The target is a PRC-barrel domain containing protein from Halobacteria: MAATLTDDEVGKTVVDAEQKELGIVAKVDGGRAYVDPNPSVAEHVMAAVGWEGEDEEDYLVTEDMIASVGDEIVLQGDL

The starting binder is an antibody Fv: VH: QVQLVQSGAEVKKPGASVKVSCKASGYTFTRYRMHWVRQAPGQGLEWMGYIWNDDNWAKYNEKFRGKATMTSDTSASTAYMELSSLRSDDTAVYYCARRGGGVGGFAYWGQGTTVTVSS VL: DIVMTQSPSTLSASVGDRVTITCKASQDAEQSLAWYQQKPGKAPKLLISDVTKLQSGVPSRFSGSGSGTEFTLTISSLQPDDFATYFCQQYRTLKYTFGQGTKLEIK

Structure prediction before any mutation:
Amino acid sequence: MAATLTDDEVGKTVVDAEQKELGIVAKVDGGRAYVDPNPSVAEHVMAAVGWEGEDEEDYLVTEDMIASVGDEIVLQGDL
Amino acid sequence: QVQLVQSGAEVKKPGASVKVSCKASGYTFTRYRMHWVRQAPGQGLEWMGYIWNDDNWAKYNEKFRGKATMTSDTSASTAYMELSSLRSDDTAVYYCARRGGGVGGFAYWGQGTTVTVSS
Amino acid sequence: DIVMTQSPSTLSASVGDRVTITCKASQDAEQSLAWYQQKPGKAPKLLISDVTKLQSGVPSRFSGSGSGTEFTLTISSLQPDDFATYFCQQYRTLKYTFGQGTKLEIK
């Protein structure tokens, strides 16, 4: 089942399949959520979702990465 | 070197508008949000909102909705904040600020723009 | 909204003293807490991010601790350059909020 991202998701927490908090949705645009990462997220976890710690403030979560959209955004895998 | 350079001090009468600029250099302007923070005389810091510089999508602290309007000009690497219908309690120093590398607090600040509203 | 409350509001101390400033959050801020130093007429300077991460160029006498709702900034041996106002700030939610400030004065 494909998840659909809307502006209603701004401010929601993003978690992985094991409920590890990854960050908070700061913006939604074009089926993508821009996520402010949680300080406790390890550098290797950010790399696994496509972020390498370069000159960027947020990381992207696309609809195809999402298992469910409810009070939280739940990703399909654990990190 | 990341650098944020703001426009100069402004003195305005009640009811006027003011537009403060913040010129950024030393980084890719569109990859970071620009934040605005105010500080009334002798007071603490108050976050006003942030703007995404590539598409001008902004999130405001509700206290400043209708008072502040944030915009960006990517061709000039410059963010703007306009304050409308100025009142004496809008007198403050206004800062632009940018977060450090994706996580954490505001590592980079403009020098501040003093806006004074007096009859 | 997460309200940040600092204590004390004013702290008088002497060069060489160990001082602590406390910041309490009205809700769990986890590790999303920064500390700033501000001198009169100047922009705030970021000292610490993520509770404990000392920023580049900040002296090692500054340290941070805490989690959740209670956080502490410690200066282990106060220097003349450290007399300033200090602010905490949370970024756990999108509405960022600052503590009201602690003015550190020479005794």

The site includes the target's strand residues I24, A26, K27 and D36, a loop around P39, and an acidic stretch from E54 to D58. Numbering runs sequentially along each chain and follows no antibody scheme. Every structure and outcome here is computed, with no binding measurement behind it. Each step mutates the current lead, the best design so far, and is compared with it.

Heavy-chain R31 forms a salt bridge with target E56, and light-chain Q31 rests against target P39. If heavy-chain R31K/light-chain Q31I were made, would binding suffer?

Prediction: No, modelled binding improves, and this becomes the current lead. The lysine gives up the salt bridge but contacts target E54 and makes a backbone hydrogen bond with E56. The isoleucine covers target P39 and S40, plausibly a better nonpolar match for proline. Either mutation could be responsible.

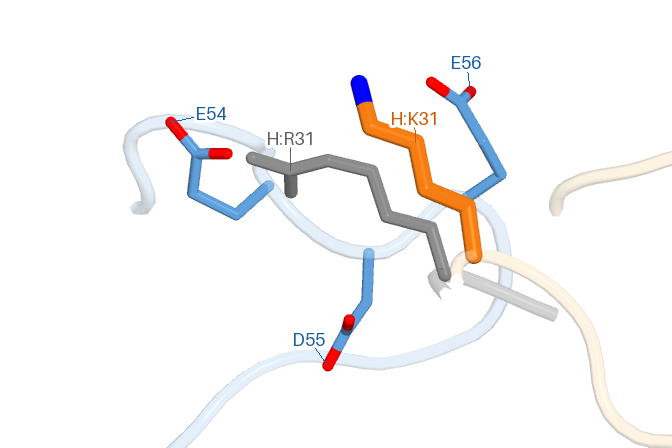
Heavy-chain R31K beside target E54, D55 and E56, with the old side chain gray, the new one orange and target residues blue. Only one of the repeated predictions is pictured each time, with dashes for its possible hydrogen bonds; only those that persist from model to model count as bonds in the text.

Heavy-chain K31 now meets target E54 and E56, while light-chain R92 pairs with target E21. What is the expected effect of heavy-chain K31N/light-chain R92L?

Prediction: Binding is expected to diminish greatly. No reliable bound structure emerges, though removing two positive charges facing an acidic surface is a plausible cause.

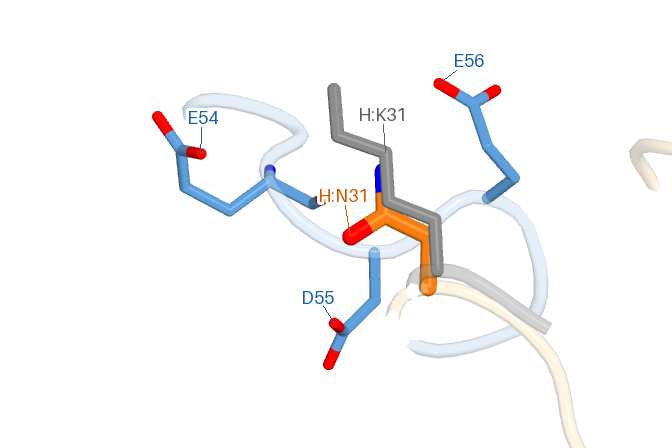
Heavy-chain K31N, overlaid on the lead's pose, near target E54, D55 and E56.

Heavy-chain G101 grazes target E56, and light-chain S32 grazes target P39. True or false: heavy-chain G101A/light-chain S32D would outperform the current lead?

Prediction: False, it is predicted to fall far behind, and its placement is uncertain. Alanine may restrict the loop, or aspartate may be costly to bury beside proline.

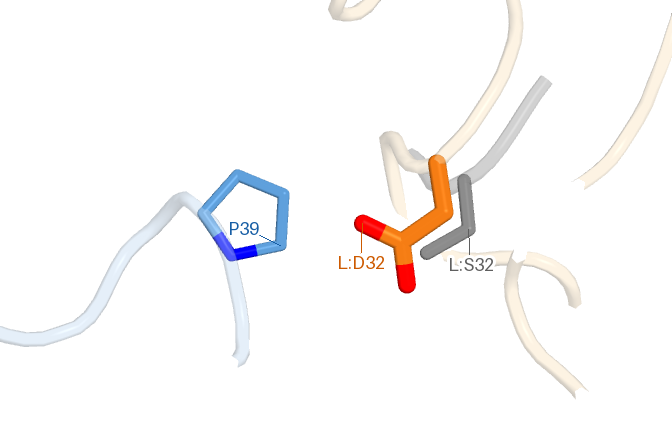
Light-chain S32D next to target P39.

Heavy-chain W57 lies against target V10 and K27. Would binding suffer with heavy-chain W57F?

Prediction: Yes, computed binding weakens. Phenylalanine keeps target K27 but loses V10, and heavy-chain Y50 loses its hydrogen bond to the backbone of target A26. The larger tryptophan ring probably helps seat this whole patch.

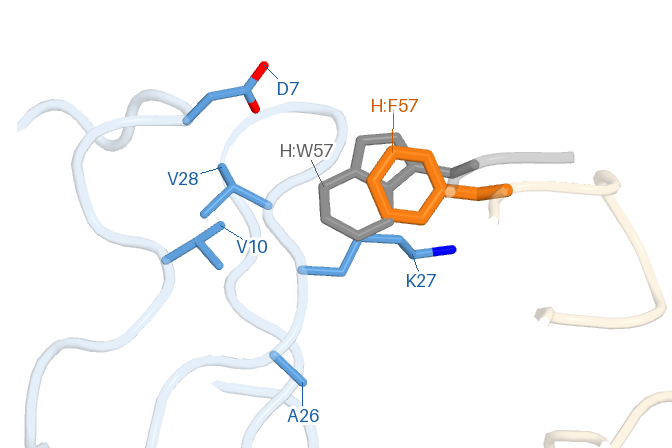
Heavy-chain W57F among target D7, V10, A26, K27 and V28.

Heavy-chain D55 forms a salt bridge with target K27, close to the like-charged D29, and heavy-chain G102 shares a backbone hydrogen bond with target E56. In short, what should heavy-chain D55W/G102R do to binding?

Prediction: A large loss is expected, with no dependable model of the complex. Removing the charge pair could hurt, as could crowding a bulky arginine into a glycine-rich loop.

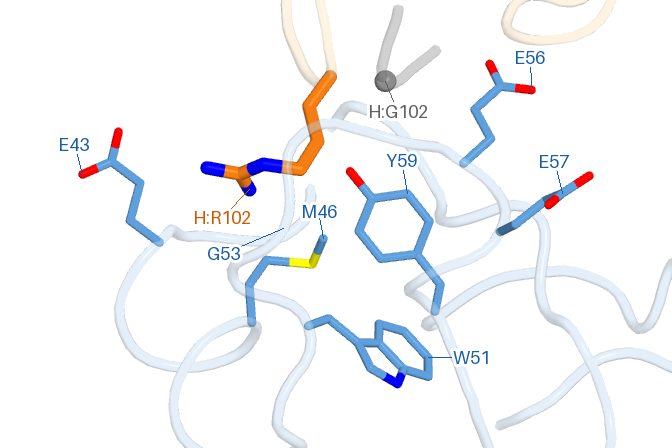
Heavy-chain G102R with target residues including G53, E56, E57 and Y59.

Heavy-chain R33 makes salt bridges with target D36 and E57, while light-chain S32 sits at the edge of target P39. True or false: heavy-chain R33F/light-chain S32F would beat the current lead?

Prediction: False, predicted binding is far poorer. Without a trustworthy pose, the loss of charge cannot be separated from the added bulk at either position.

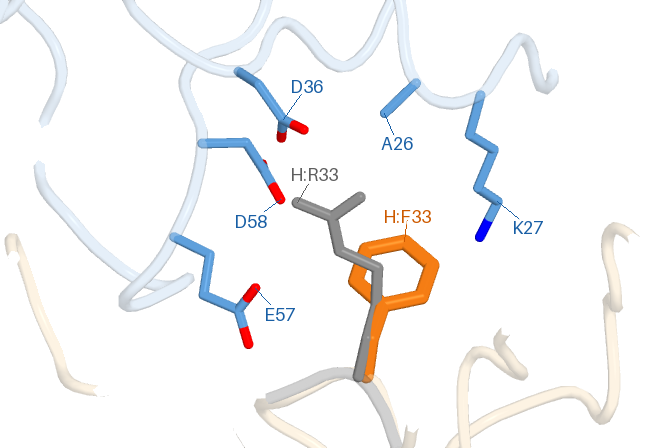
Heavy-chain R33F, overlaid on the lead's pose, near target A26, K27, D36, E57 and D58.

Light-chain E30 hydrogen-bonds to target N38. If light-chain E30Q were made, would binding suffer?

Prediction: No, it is predicted to hold about steady, and the current lead stays. Glutamine keeps the bond to target N38 and adds one to E21. Such bonds may gain little over those made with water.

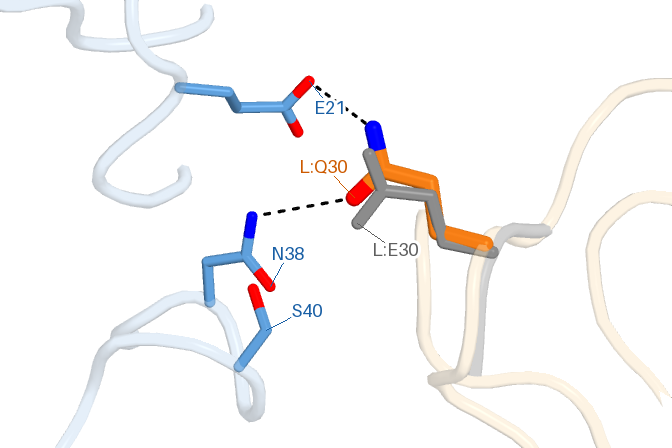
Light-chain E30Q beside target E21, N38 and S40.

Light-chain I31 covers target P39 and S40. What is the expected effect of light-chain I31S?

Prediction: Binding is expected to diminish. Serine only brushes target P39, so this single mutation suggests that the loop favors a larger, nonpolar partner here.

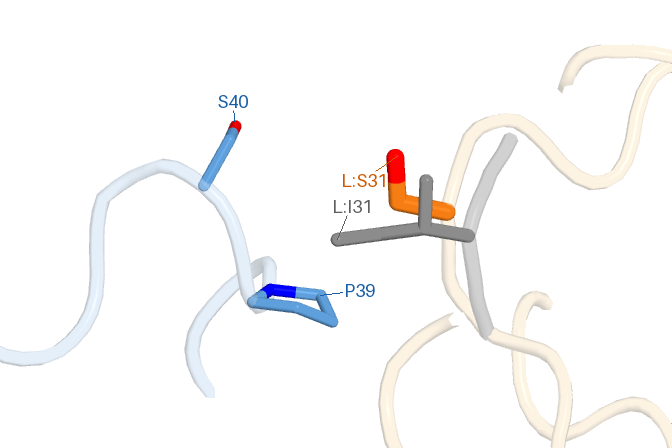
Light-chain I31S beside target P39 and S40.

Heavy-chain W57 contacts target V10 and K27, and light-chain L94 nestles among target V10, G11, I24 and A26. True or false: heavy-chain W57E/light-chain L94F would outperform the current lead?

Prediction: False, it is computed to do much worse and cannot be placed with confidence. Glutamate probably suits this largely nonpolar patch poorly, and phenylalanine may not fit where leucine does.

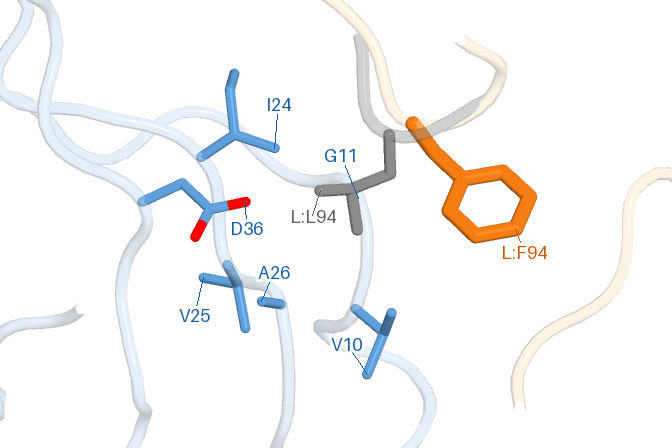
Light-chain L94F among target V10, G11, I24, V25, A26 and D36.

Heavy-chain D55 pairs with target K27, and light-chain D50 leans on target P39. Would binding suffer with heavy-chain D55S/light-chain D50R?

Prediction: Yes, modelled binding suffers severely, leaving the new contacts uncertain. Serine cannot keep the salt bridge, and arginine changes both size and charge beside the proline, so either could be at fault.

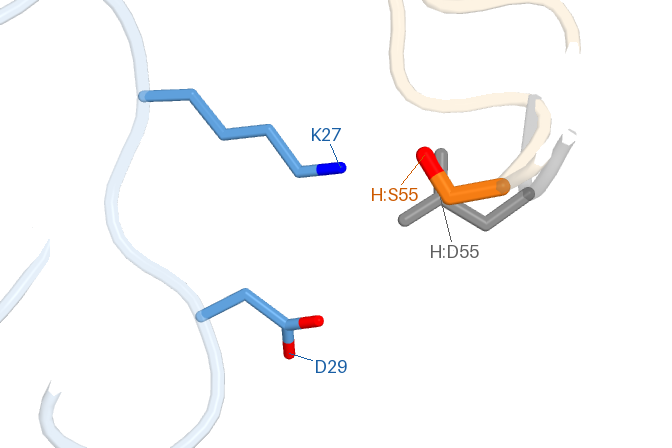
Heavy-chain D55S, overlaid on the lead's pose, near target K27 and D29.

Heavy-chain Y32 lies along target E56 and E57. Briefly, how should heavy-chain Y32K affect binding?

Prediction: It is expected to enhance binding, and it is carried forward. Lysine only skims target E54 and D55, so direct contacts do not explain the gain. Longer-range attraction to the acidic stretch might.

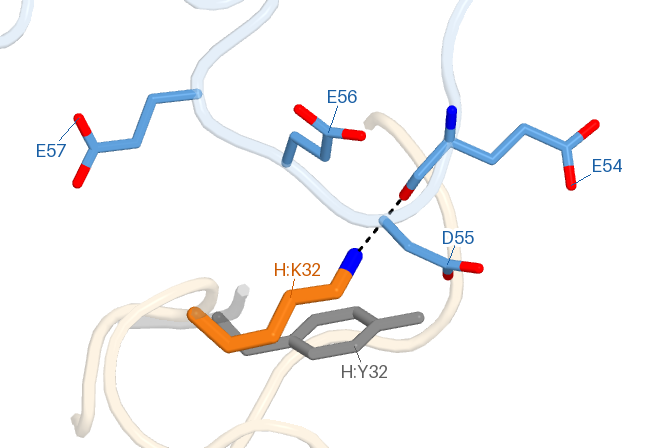
Heavy-chain Y32K beside target E54, D55, E56 and E57.

Light-chain S32 and D50 both press against target P39 in this lead. True or false: light-chain S32D/D50L would bind better?

Prediction: False, it is predicted to bind far worse, with no convincing pose. Light-chain S32D also appears in an earlier losing pair, which casts suspicion on it without isolating it.

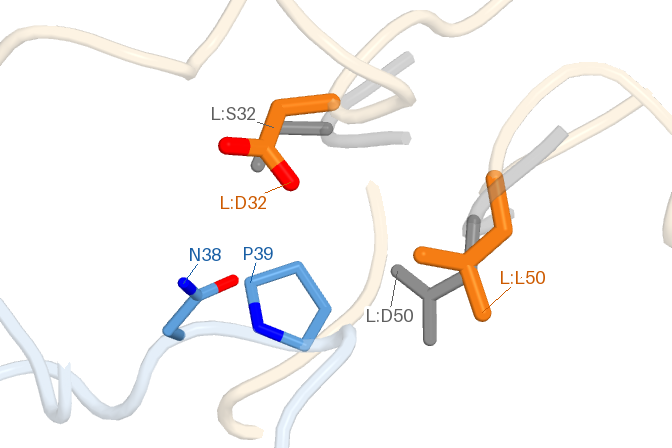
Light-chain S32D/D50L beside target N38 and P39.

Heavy-chain K32 lightly touches target E54 and D55, while heavy-chain G104 has no consistent contact. If heavy-chain K32Y/G104H were made, would binding suffer?

Prediction: No, computed binding improves, and this becomes the current lead. Tyrosine returns to target E56 and E57. Histidine hydrogen-bonds to target D36 and the P37 backbone, and rests against P39. Only the histidine separates this design from the lead that preceded heavy-chain Y32K, so it likely supplies the gain by filling unused space.

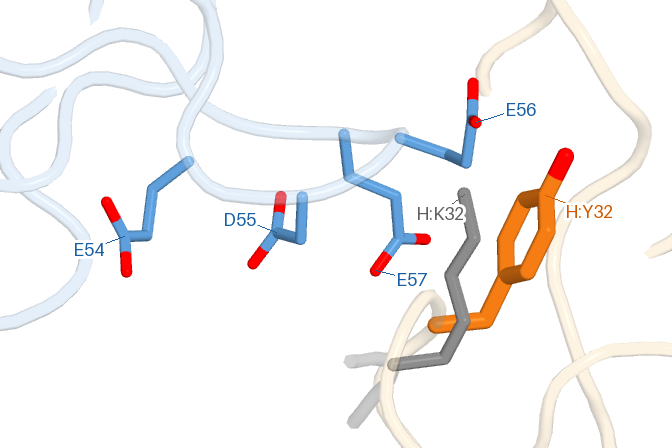
Heavy-chain K32Y beside target E54, D55, E56 and E57.

Heavy-chain Y32 again contacts target E56 and E57, and light-chain I31 still covers target P39 and S40. What is the expected effect of heavy-chain Y32D/light-chain I31E?

Prediction: Binding is expected to diminish sharply. The aspartate sits near the like charge of target E57, the glutamate scarcely reaches target P39 and S40, and backbone hydrogen bonds from heavy-chain K31 and R33 disappear. Repulsion and lost packing probably both contribute.

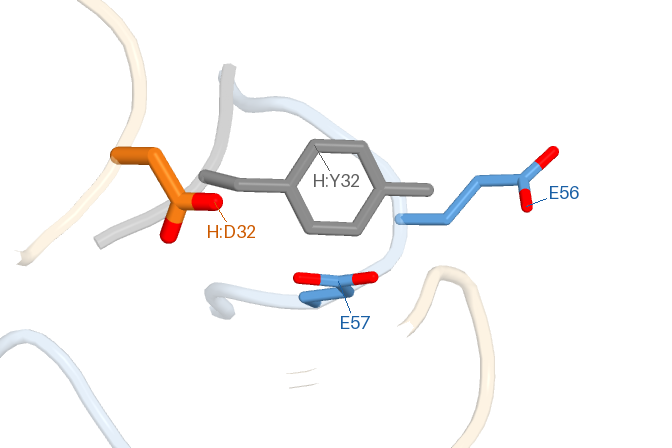
Heavy-chain Y32D beside target E56 and E57.

Heavy-chain Y32 lies against target E56 and E57, while heavy-chain R33 forms salt bridges with target D36, E57 and D58. True or false: heavy-chain Y32N/R33F would outperform the current lead?

Prediction: True, it is predicted to bind better, and both mutations are kept. Asparagine hydrogen-bonds to target D55 and the E56 backbone. Phenylalanine contacts target A26, K27 and E56, and its backbone bonds to E56. These contacts apparently outweigh the lost salt bridges. The earlier poor result with heavy-chain R33F may therefore reflect its partner, light-chain S32F, or the absence of heavy-chain N32 and H104.

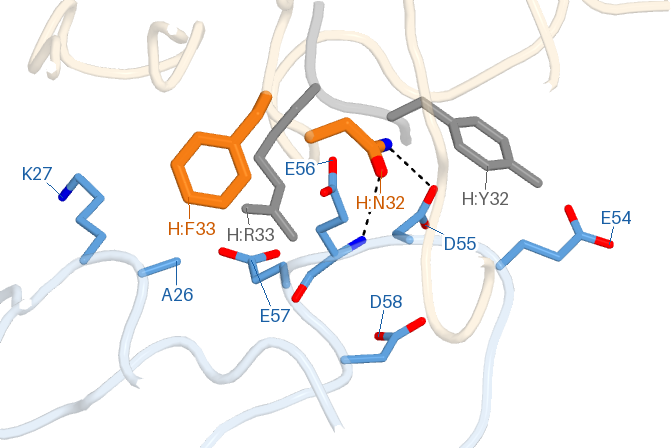
Heavy-chain Y32N/R33F with target A26, K27 and E54 through D58.

Heavy-chain D55 still pairs with target K27, and light-chain L94 touches target G11, I24 and A26. Would binding suffer with heavy-chain D55S/light-chain L94F?

Prediction: Yes, predicted binding drops steeply, and no reliable arrangement is found. A lost salt bridge and an overfilled patch are both plausible, but neither mutation is tested alone.

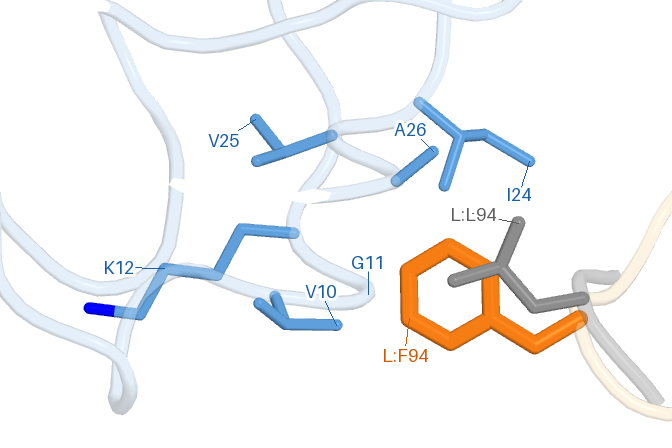
Light-chain L94F, overlaid on the lead's pose, near target V10, G11, I24 and A26.

Heavy-chain N32 bonds to target D55 and E56, while heavy-chain W52 spans target K27, Y34, E56 and E57. In short, what should heavy-chain N32Y/W52F do to binding?

Prediction: Weaker binding is expected. Tyrosine only grazes target E57, phenylalanine keeps just K27, and heavy-chain K31 loses its hold on target D55 and E57. Together the mutations seem to loosen the grip on the acidic stretch.

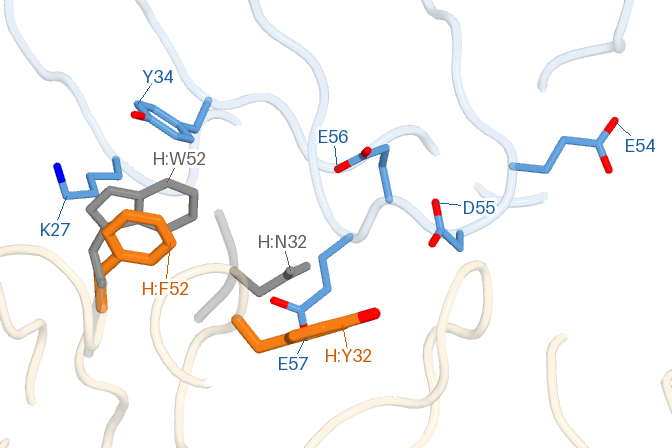
Heavy-chain N32Y/W52F with target K27, Y34 and E54 through E57.

Heavy-chain W57 rests on target V10 and K27, and light-chain S32 just reaches target P39. True or false: heavy-chain W57F/light-chain S32A would beat the current lead?

Prediction: False, its computed binding is far worse. Alanine sits against target P39, but phenylalanine again loses target V10. The drop is larger than for heavy-chain W57F alone, hinting that the serine matters, although the lead has changed and the contacts do not explain the difference.

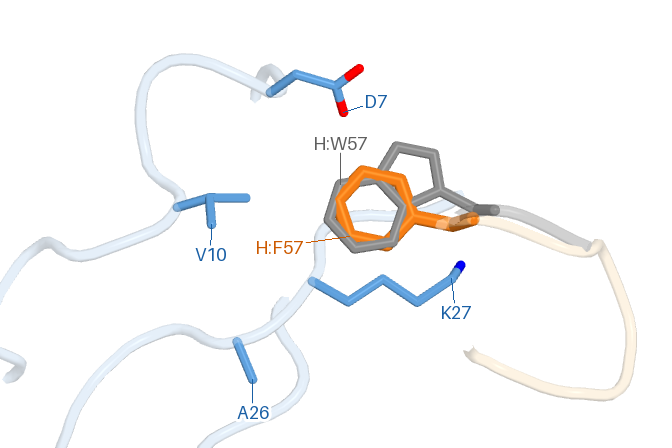
Heavy-chain W57F among target D7, V10, A26 and K27.

The best design overall carries heavy-chain R31K/Y32N/R33F/G104H and light-chain Q31I. It is predicted to bind far better than the start, and its interface is modelled with confidence.

Its sequence is: VH: QVQLVQSGAEVKKPGASVKVSCKASGYTFTKNFMHWVRQAPGQGLEWMGYIWNDDNWAKYNEKFRGKATMTSDTSASTAYMELSSLRSDDTAVYYCARRGGGVHGFAYWGQGTTVTVSS VL: DIVMTQSPSTLSASVGDRVTITCKASQDAEISLAWYQQKPGKAPKLLISDVTKLQSGVPSRFSGSGSGTEFTLTISSLQPDDFATYFCQQYRTLKYTFGQGTKLEIK

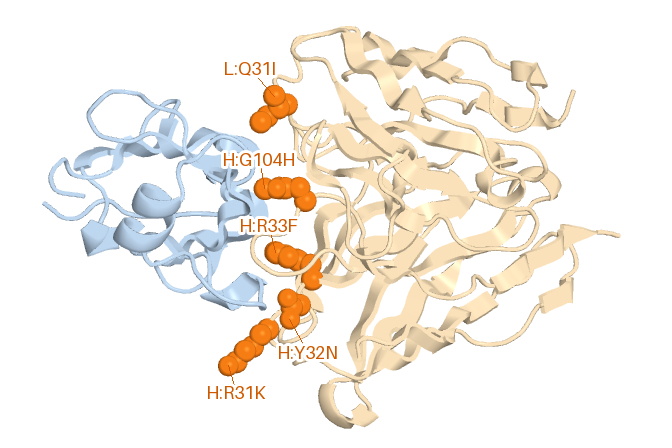
The whole final complex, with the target pale blue, the binder pale orange and side chains that differ from the start as orange spheres.

Along the target's acidic stretch, the predictions favor hydrogen bonding and packing from heavy-chain K31, N32 and F33, supported by the broad ring of heavy-chain W52. Positive charge can help here, but the best combination has none at heavy-chain positions 32 and 33. Around target P39, they favor a nonpolar side chain such as isoleucine at light-chain 31, and a histidine at heavy-chain 104 that reaches the backbone of target P37.

Over target V10, I24 and A26, the favored residues are tryptophan at heavy-chain 57 and, on less direct evidence, leucine at light-chain 94. The best design also retains salt bridges from heavy-chain D55 to target K27, heavy-chain R99 to target D36, and light-chain R92 to target E21.

The predictions argue against shrinking heavy-chain W57 or light-chain I31. Judging from paired mutations only, they also disfavor adding acidic residues at heavy-chain 32 or 57 or light-chain 31, and replacing heavy-chain W52, D55, G101 or G102 or light-chain S32, D50, R92 or L94.